Designing a minibinder for the UPF0178 protein DRP59_03715

The starting design is a 70-residue, three-helix minibinder that lays its first two helices against a mostly helical stretch of its target, the UPF0178 protein DRP59_03715 from Spirochaetota.

Target sequence: MIIWIDSDSCPVKIREIVIRAANRVGINAVFVANREIPGVESNNSSLIVVEKGEGVADAYIVARASEGDLAITRDIPLAADLVAKGVLVLDDRGSVMDSSNIRERLSMRNAMTELRSYGIVSETTKPMSQRDIQQFAAAFDKQLRQWINNAGK

Starting design: QKLPPGSSRRVRPFLRLMVRVNRKLLRRGNKRKVIRAARIVPRAVAPFDLDAEQQGLVAEIARLEAAARQ

Folding the sequences together gives this model.
Amino acid sequence: MIIWIDSDSCPVKIREIVIRAANRVGINAVFVANREIPGVESNNSSLIVVEKGEGVADAYIVARASEGDLAITRDIPLAADLVAKGVLVLDDRGSVMDSSNIRERLSMRNAMTELRSYGIVSETTKPMSQRDIQQFAAAFDKQLRQWINNAGK
Amino acid sequence: QKLPPGSSRRVRPFLRLMVRVNRKLLRRGNKRKVIRAARIVPRAVAPFDLDAEQQGLVAEIARLEAAARQ
Repeated sequence: MIIWIDSDSCPVKIREIVIRAANRVGINAVFVANREIPGVESNNSSLIVVEKGEGVADAYIVARASEGDLAITRDIPLAADLVAKGVLVLDDRGSVMDSSNIRERLSMRNAMTELRSYGIVSETTKPMSQRDIQQFAAAFDKQLRQWINNAGK
Repeated sequence: QKLPPGSSRRVRPFLRLMVRVNRKLLRRGNKRKVIRAARIVPRAVAPFDLDAEQQGLVAEIARLEAAARQ
């Protein structure tokens, strides 16, 4: 298993959690970004810097991720592409995206985008709270435990 | 092409939000936005099986549209 991180949508505290867990369990984490990010490289974490441009980092991840990998992103269209390849996706709030829920997530995201374009709803991005960080950490640990249990069989 | 029996976990809070938003818009006289939302919402949820509460929320959005058109 490789853990893929869409660094453009990943808060610093989430990156720290992923790096520590990757080193603890011996799983490789690959951070993909359009610029250098200090402090993400370690024994079990690496940084891939791609060219700037819309969708370049997303295309890099989709091209290289395989069934059984885990990805971390808030980008619903990227998540849909990854789920289609059998990659499990976790957002920075600890929500799991898979084949059972990705169509609902896409439909609601597309509807909200259209509603925002008409000014019917406002931007809803909230700062990450300590509760959000704890929810991600718990969900991420659950996924790692499940992977270890399946791999040990 | 047939959609699977879908999770509607995100549909219910979306519909509740849209009813609340459209009631507020109608009170403020913003009839064009109420009418636009009334077209977007049913399309967004059409692929999913809705329970009775969710069907009622869609119907409320339609009632708010009718009020906006008078």

All structures and effects on binding described here come from computation, not from experiment. Residues numbered above 70 belong to the target, and all others mentioned belong to the binder.

On the binder's first helix, Arg9, Arg10 and Val11 make backbone hydrogen bonds to target Glu104. Phe14 rests on a hydrophobic patch of Met108, Ala111, Met112 and Leu115, while Met18 meets Leu115 and Val21 meets Ile120. The second helix runs back alongside, from Lys33 near Ile120, through Ile40 and Arg43 near Glu114, to Ala44 at Ser107. This design is the current lead until a candidate improves on it.

What happens with Val21Tyr + Lys33Arg?

Result: The pair is predicted to diminish binding sharply. In the current lead, both positions touch target Ile120, and Lys33 hydrogen-bonds to the Gly119 backbone. The candidate cannot be placed reliably on the target, so crowding by the larger tyrosine is only a possible cause.

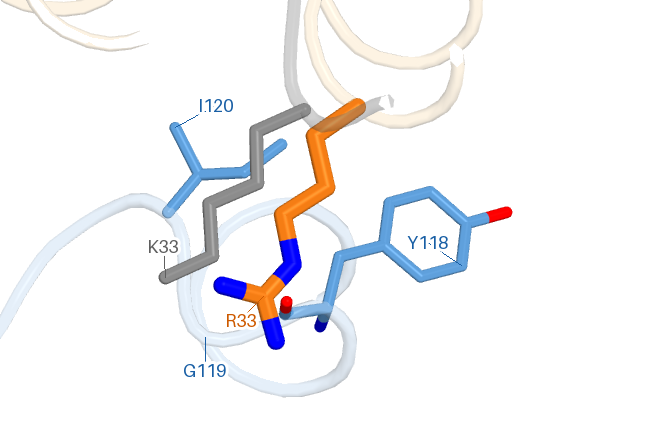
Lys33Arg near target Tyr118, Gly119 and Ile120, with the old side chain gray, the new one orange and target residues blue. The close-ups each come from a single predicted structure, whose polar contacts are dashed; the text goes by what most predictions agree on, which may be fewer bonds.

How does Phe14Leu + Met18Leu fare?

Result: It is predicted to be severely damaging. Phe14 and Met18 cover the hydrophobic surface around target Leu115, and with leucines there no dependable binding arrangement emerges. Leucine is also nonpolar, so its shorter reach or branched shape may be at fault.

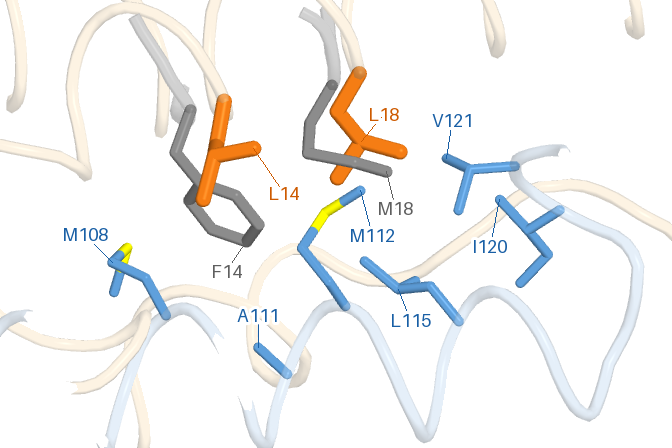
Phe14Leu + Met18Leu laid onto the earlier design's pose, near target Met108, Ala111, Met112 and Leu115.

What does Asn30Gln + Pro42Asp + Ala52Glu do?

Result: This candidate is predicted to boost binding and becomes the current lead. None of these positions keeps steady contact with the target before or after. Elsewhere, Val21 loses its packing against Ile120 and Lys33 its bond to Gly119, so the contacts do not explain the gain. Removing a proline may steady the second helix, but that change is not tested alone.

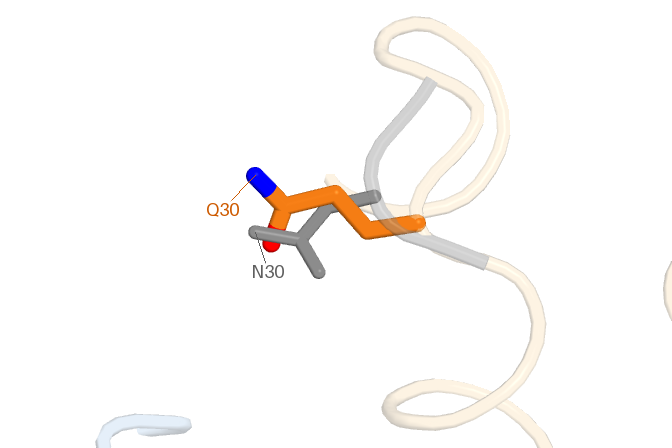
Asn30Gln, with no target residue close enough to be drawn.

What follows from Arg10Leu + Met18Phe + Arg36Phe?

Result: Binding is predicted to diminish. Leu10 and Phe18 keep their predecessors' partners, but Phe36 touches only Tyr118, where arginine also reaches Ile120. Val11 loses Met108 and Phe14 loses Leu115. Disturbed packing may outweigh any relief from removing a positive charge beside target Arg105.

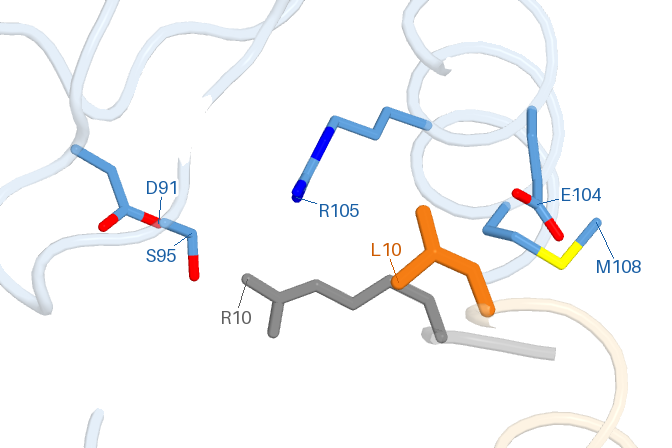
Arg10Leu beside target Glu104, Arg105 and Met108.

How does the design respond to Phe14Tyr + Arg36Asn?

Result: The combination is predicted to be damaging. Tyr14 covers the same patch as phenylalanine, while the shorter Asn36 keeps Tyr118 but gives up Ile120. The cost could come from that lost reach, from a polar hydroxyl on a nonpolar surface, or from both.

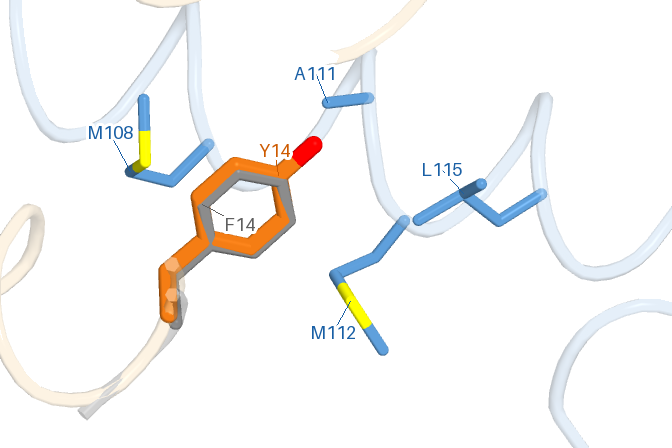
Phe14Tyr against target Met108, Ala111, Met112 and Leu115.

What about Leu25Met + Ala44Ile?

Result: These changes are predicted to diminish binding. Met25 settles against Ile120, which leucine only grazes, and Ile44 trades alanine's backbone hydrogen bond to Ser107 for contact with Ala111. Val11 also loses its hold on Glu104 and Met108, suggesting that the changes shift the first helix.

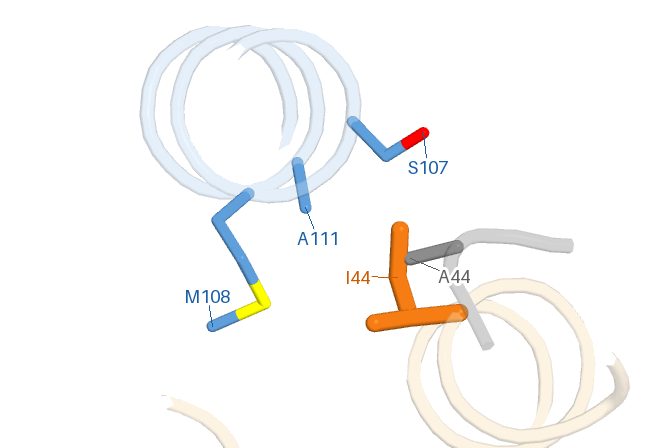
Ala44Ile near target Ser107, Met108 and Ala111.

Where does Arg10Ala + Ile40Tyr + Val45Trp take the design?

Result: A large loss of binding is predicted. In the current lead, Arg10 lies against Glu104 and Arg105, Ile40 nestles among Ala111, Glu114, Leu115 and Tyr118, and Val45 brushes Met108. The candidate's placement is too uncertain to assign contacts, though the large aromatic rings may simply not fit.

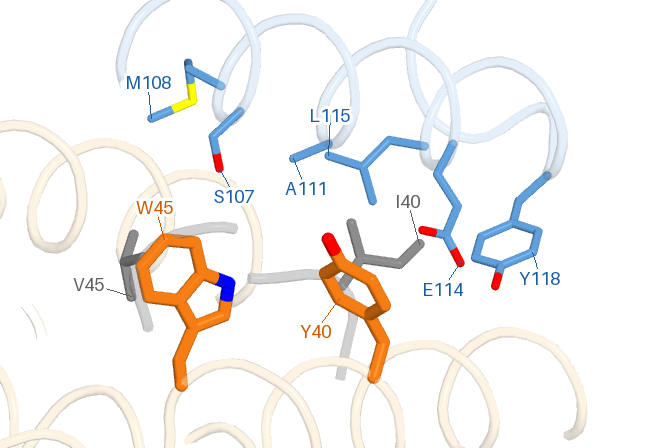
Ile40Tyr + Val45Trp with target Met108, Ala111, Glu114, Leu115 and Tyr118.

What is the effect of Lys33Leu + Glu53Asp?

Result: The pair is predicted to be tolerated, without gain, and is not kept. Leu33 touches Ile120 as lysine does, so that contact seems not to need a charge. Position 53 makes no lasting contact either way. Target Glu104 gains a hydrogen bond from Ser8 and loses the one from Val11.

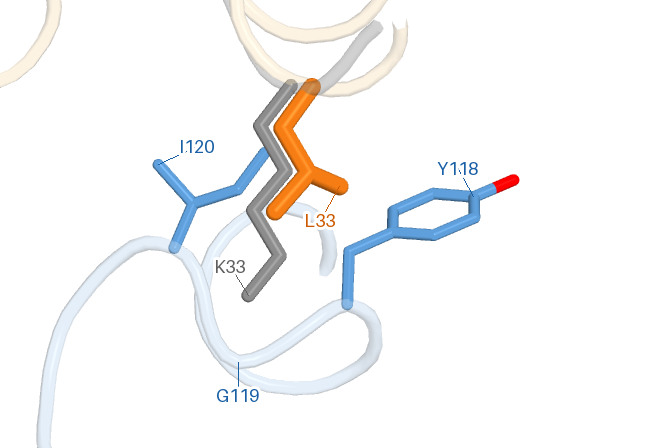
Lys33Leu beside target Tyr118, Gly119 and Ile120.

How does Pro4Glu + Pro13Arg compare with the current lead?

Result: It is predicted to be advantageous, and both changes are carried forward. Unlike the proline, Glu4 lies against target Asn101 and hydrogen-bonds to it, a natural pairing for a carboxylate. Leu3 and Ser7 now touch Glu104, which gains a hydrogen bond from Ser7 while losing Val11's. Position 13 has no steady partner in either form, but removing its proline may help the first helix form.

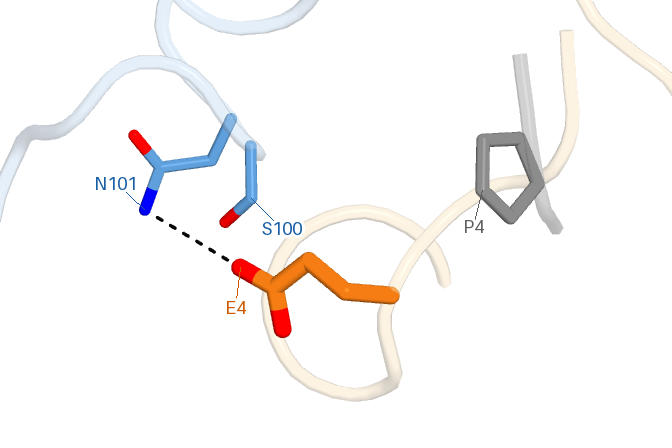
Pro4Glu near target Ser100 and Asn101, with the old binder laid onto the new pose.

What comes of Ser7Ala + Val21Ile + Lys33Arg?

Result: Predicted binding is essentially unchanged, so the current lead stays. Ala7 still touches Glu104 but lacks serine's hydrogen bond, and Ile21 sits more loosely against Ile120 than valine does. Arg33 adds a bond to the Tyr118 backbone and Gln1 meets Arg103, so gains and losses may cancel.

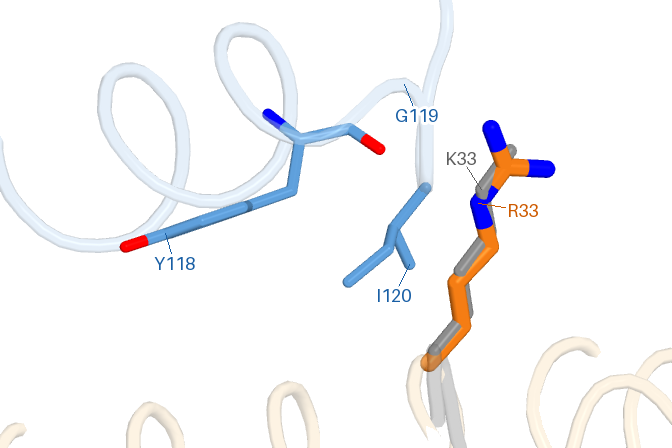
Lys33Arg alongside target Tyr118, Gly119 and Ile120.

What does Phe14Trp + Arg36Tyr + Ala44Val bring?

Result: This set is predicted to be damaging. Trp14 keeps Met108 and Met112 but loses Ala111 and Leu115, and Val44 lacks the backbone bond to Ser107. Tyr36 gains a hydrogen bond to Glu114 while leaving Ile120. Arg10, Ile40 and Phe48 also shed contacts, as though the added bulk unseats the binder.

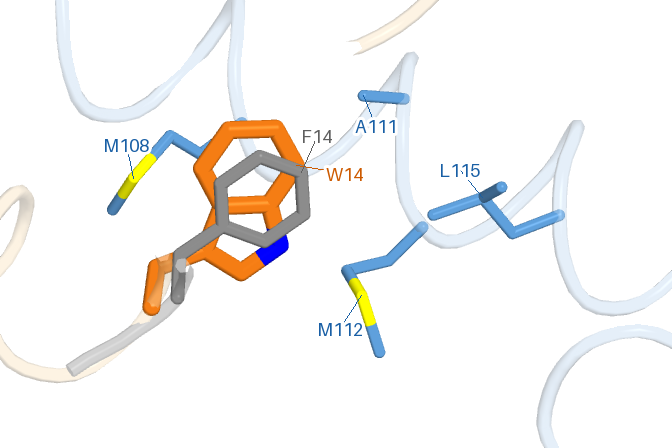
Phe14Trp against target Met108, Ala111, Met112 and Leu115.

And Glu4Ile + Val19Ile?

Result: Together they are predicted to diminish binding. The nonpolar Ile4 loses the bond to Asn101 and only skims Ser100, while position 19 stays out of the interface. Leu17 picks up Met112, but Glu104 loses its contact with Leu3 and a salt bridge with Arg10. Glu4 may therefore help anchor this end of the binder.

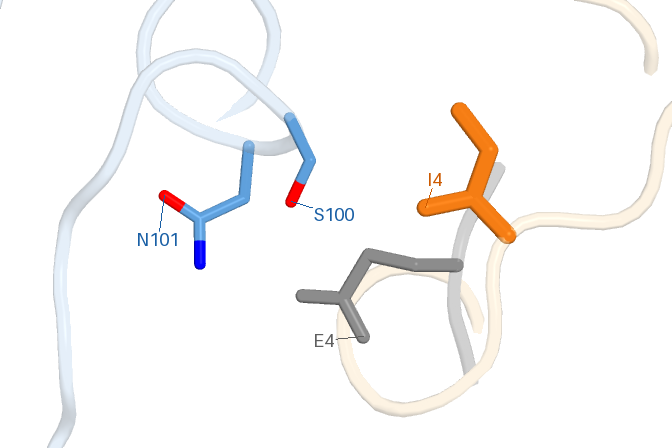
Glu4Ile near target Ser100 and Asn101.

How does Ser7His + Phe14Lys + Val45Leu turn out?

Result: The prediction is for diminished binding. His7 drops serine's bond to Glu104, and Lys14 retains only Met108 and Met112, bringing a charge to a surface that probably disfavors it. Leu45 meets Met108 more fully than valine, but Glu4 lets go of Asn101.

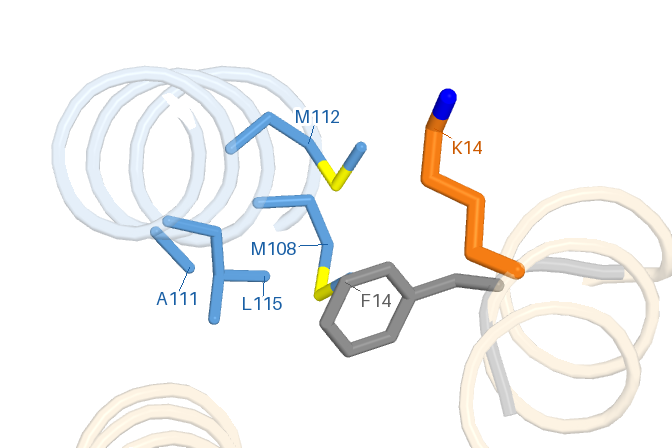
Phe14Lys beside target Met108, Ala111, Met112 and Leu115.

What happens with Asp42Leu + Ala62Glu?

Result: The changes are predicted to be neutral and are not adopted. Neither position engages the target before or after, although Gln1 gains contact with Arg103. Aspartate itself appears unnecessary at position 42.

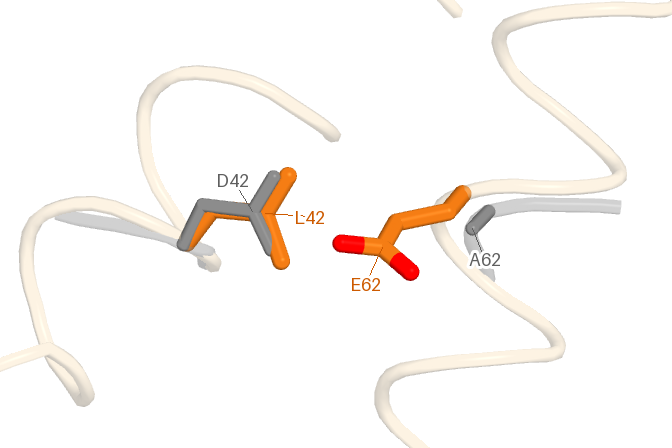
Asp42Leu + Ala62Glu, with no target residue near enough to be drawn.

How does Phe14Tyr + Phe48Tyr fare?

Result: This pair is predicted to be damaging. Tyr14 loses Leu115. Tyr48 hydrogen-bonds to the Glu104 backbone but gives up phenylalanine's contacts with Arg103 and Ser107, and Glu4 parts from Asn101. The new bond apparently does not repay these losses.

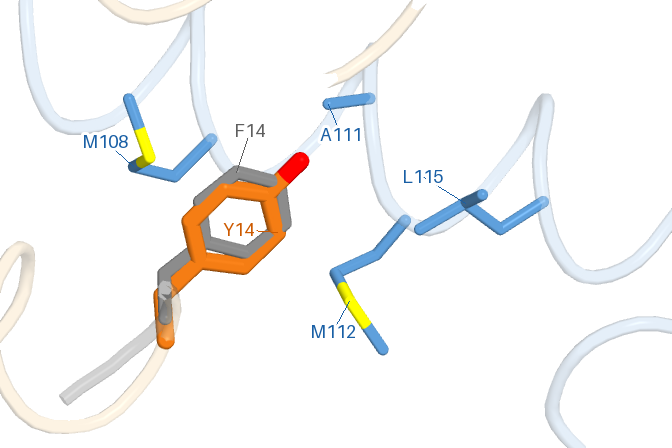
Phe14Tyr near target Met108, Ala111, Met112 and Leu115.

What does Glu4Pro + Arg13Pro + Asp42Pro do?

Result: Restoring these starting prolines is predicted to diminish binding greatly. Pro4 loses Asn101 and merely brushes Ser100, while Glu104 loses its hydrogen bond with Ser7 and its salt bridge with Arg10. Positions 13 and 42 still have no steady partners, so any effect there probably comes through helix shape or stability, since proline cannot donate a backbone hydrogen bond.

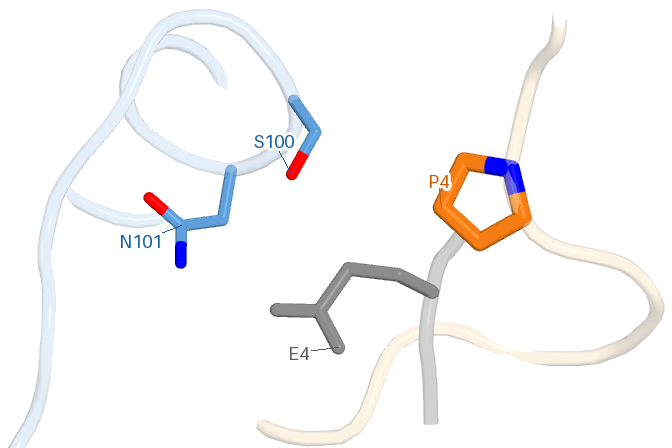
Glu4Pro near target Ser100 and Asn101.

The best design overall carries Pro4Glu + Pro13Arg + Asn30Gln + Pro42Asp + Ala52Glu. It is predicted to bind far better than the start, with a confidently modelled interface.

Final design: QKLEPGSSRRVRRFLRLMVRVNRKLLRRGQKRKVIRAARIVDRAVAPFDLDEEQQGLVAEIARLEAAARQ

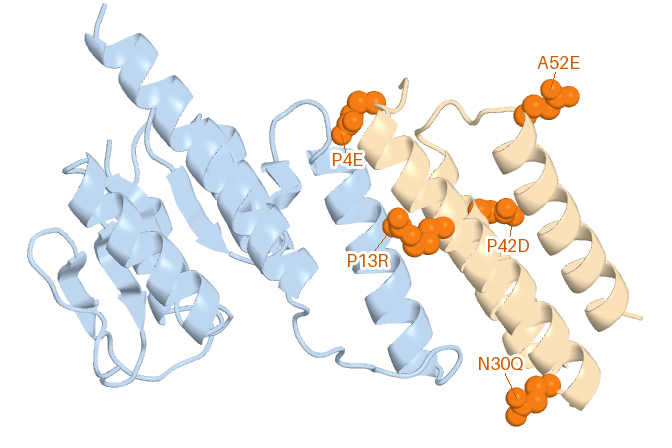
The whole final complex, with the target pale blue, the binder pale orange and side chains that differ from the start as orange spheres.

The predictions favor a binder that covers the target's hydrophobic strip, from Met108 to Ile120, with closely fitting nonpolar side chains: Val11, Phe14, Met18, Val21, Ala37 and Ile40. Every candidate replacing Phe14 fares worse, as does every one replacing the long Arg36 or enlarging Ala44, though always alongside other changes. Around this core, the predictions favor polar partners: Glu4 for target Asn101, Ser7 and Arg10 for Glu104, and Arg43 for Glu114, with the Phe48 ring lying over Arg103, Glu104 and Ser107. Positions 33 and 42 allow some variety. The features to avoid appear to be prolines at binder positions 4, 13 and 42, polar or charged groups at position 14, and extra bulk where the helices already sit close to the target.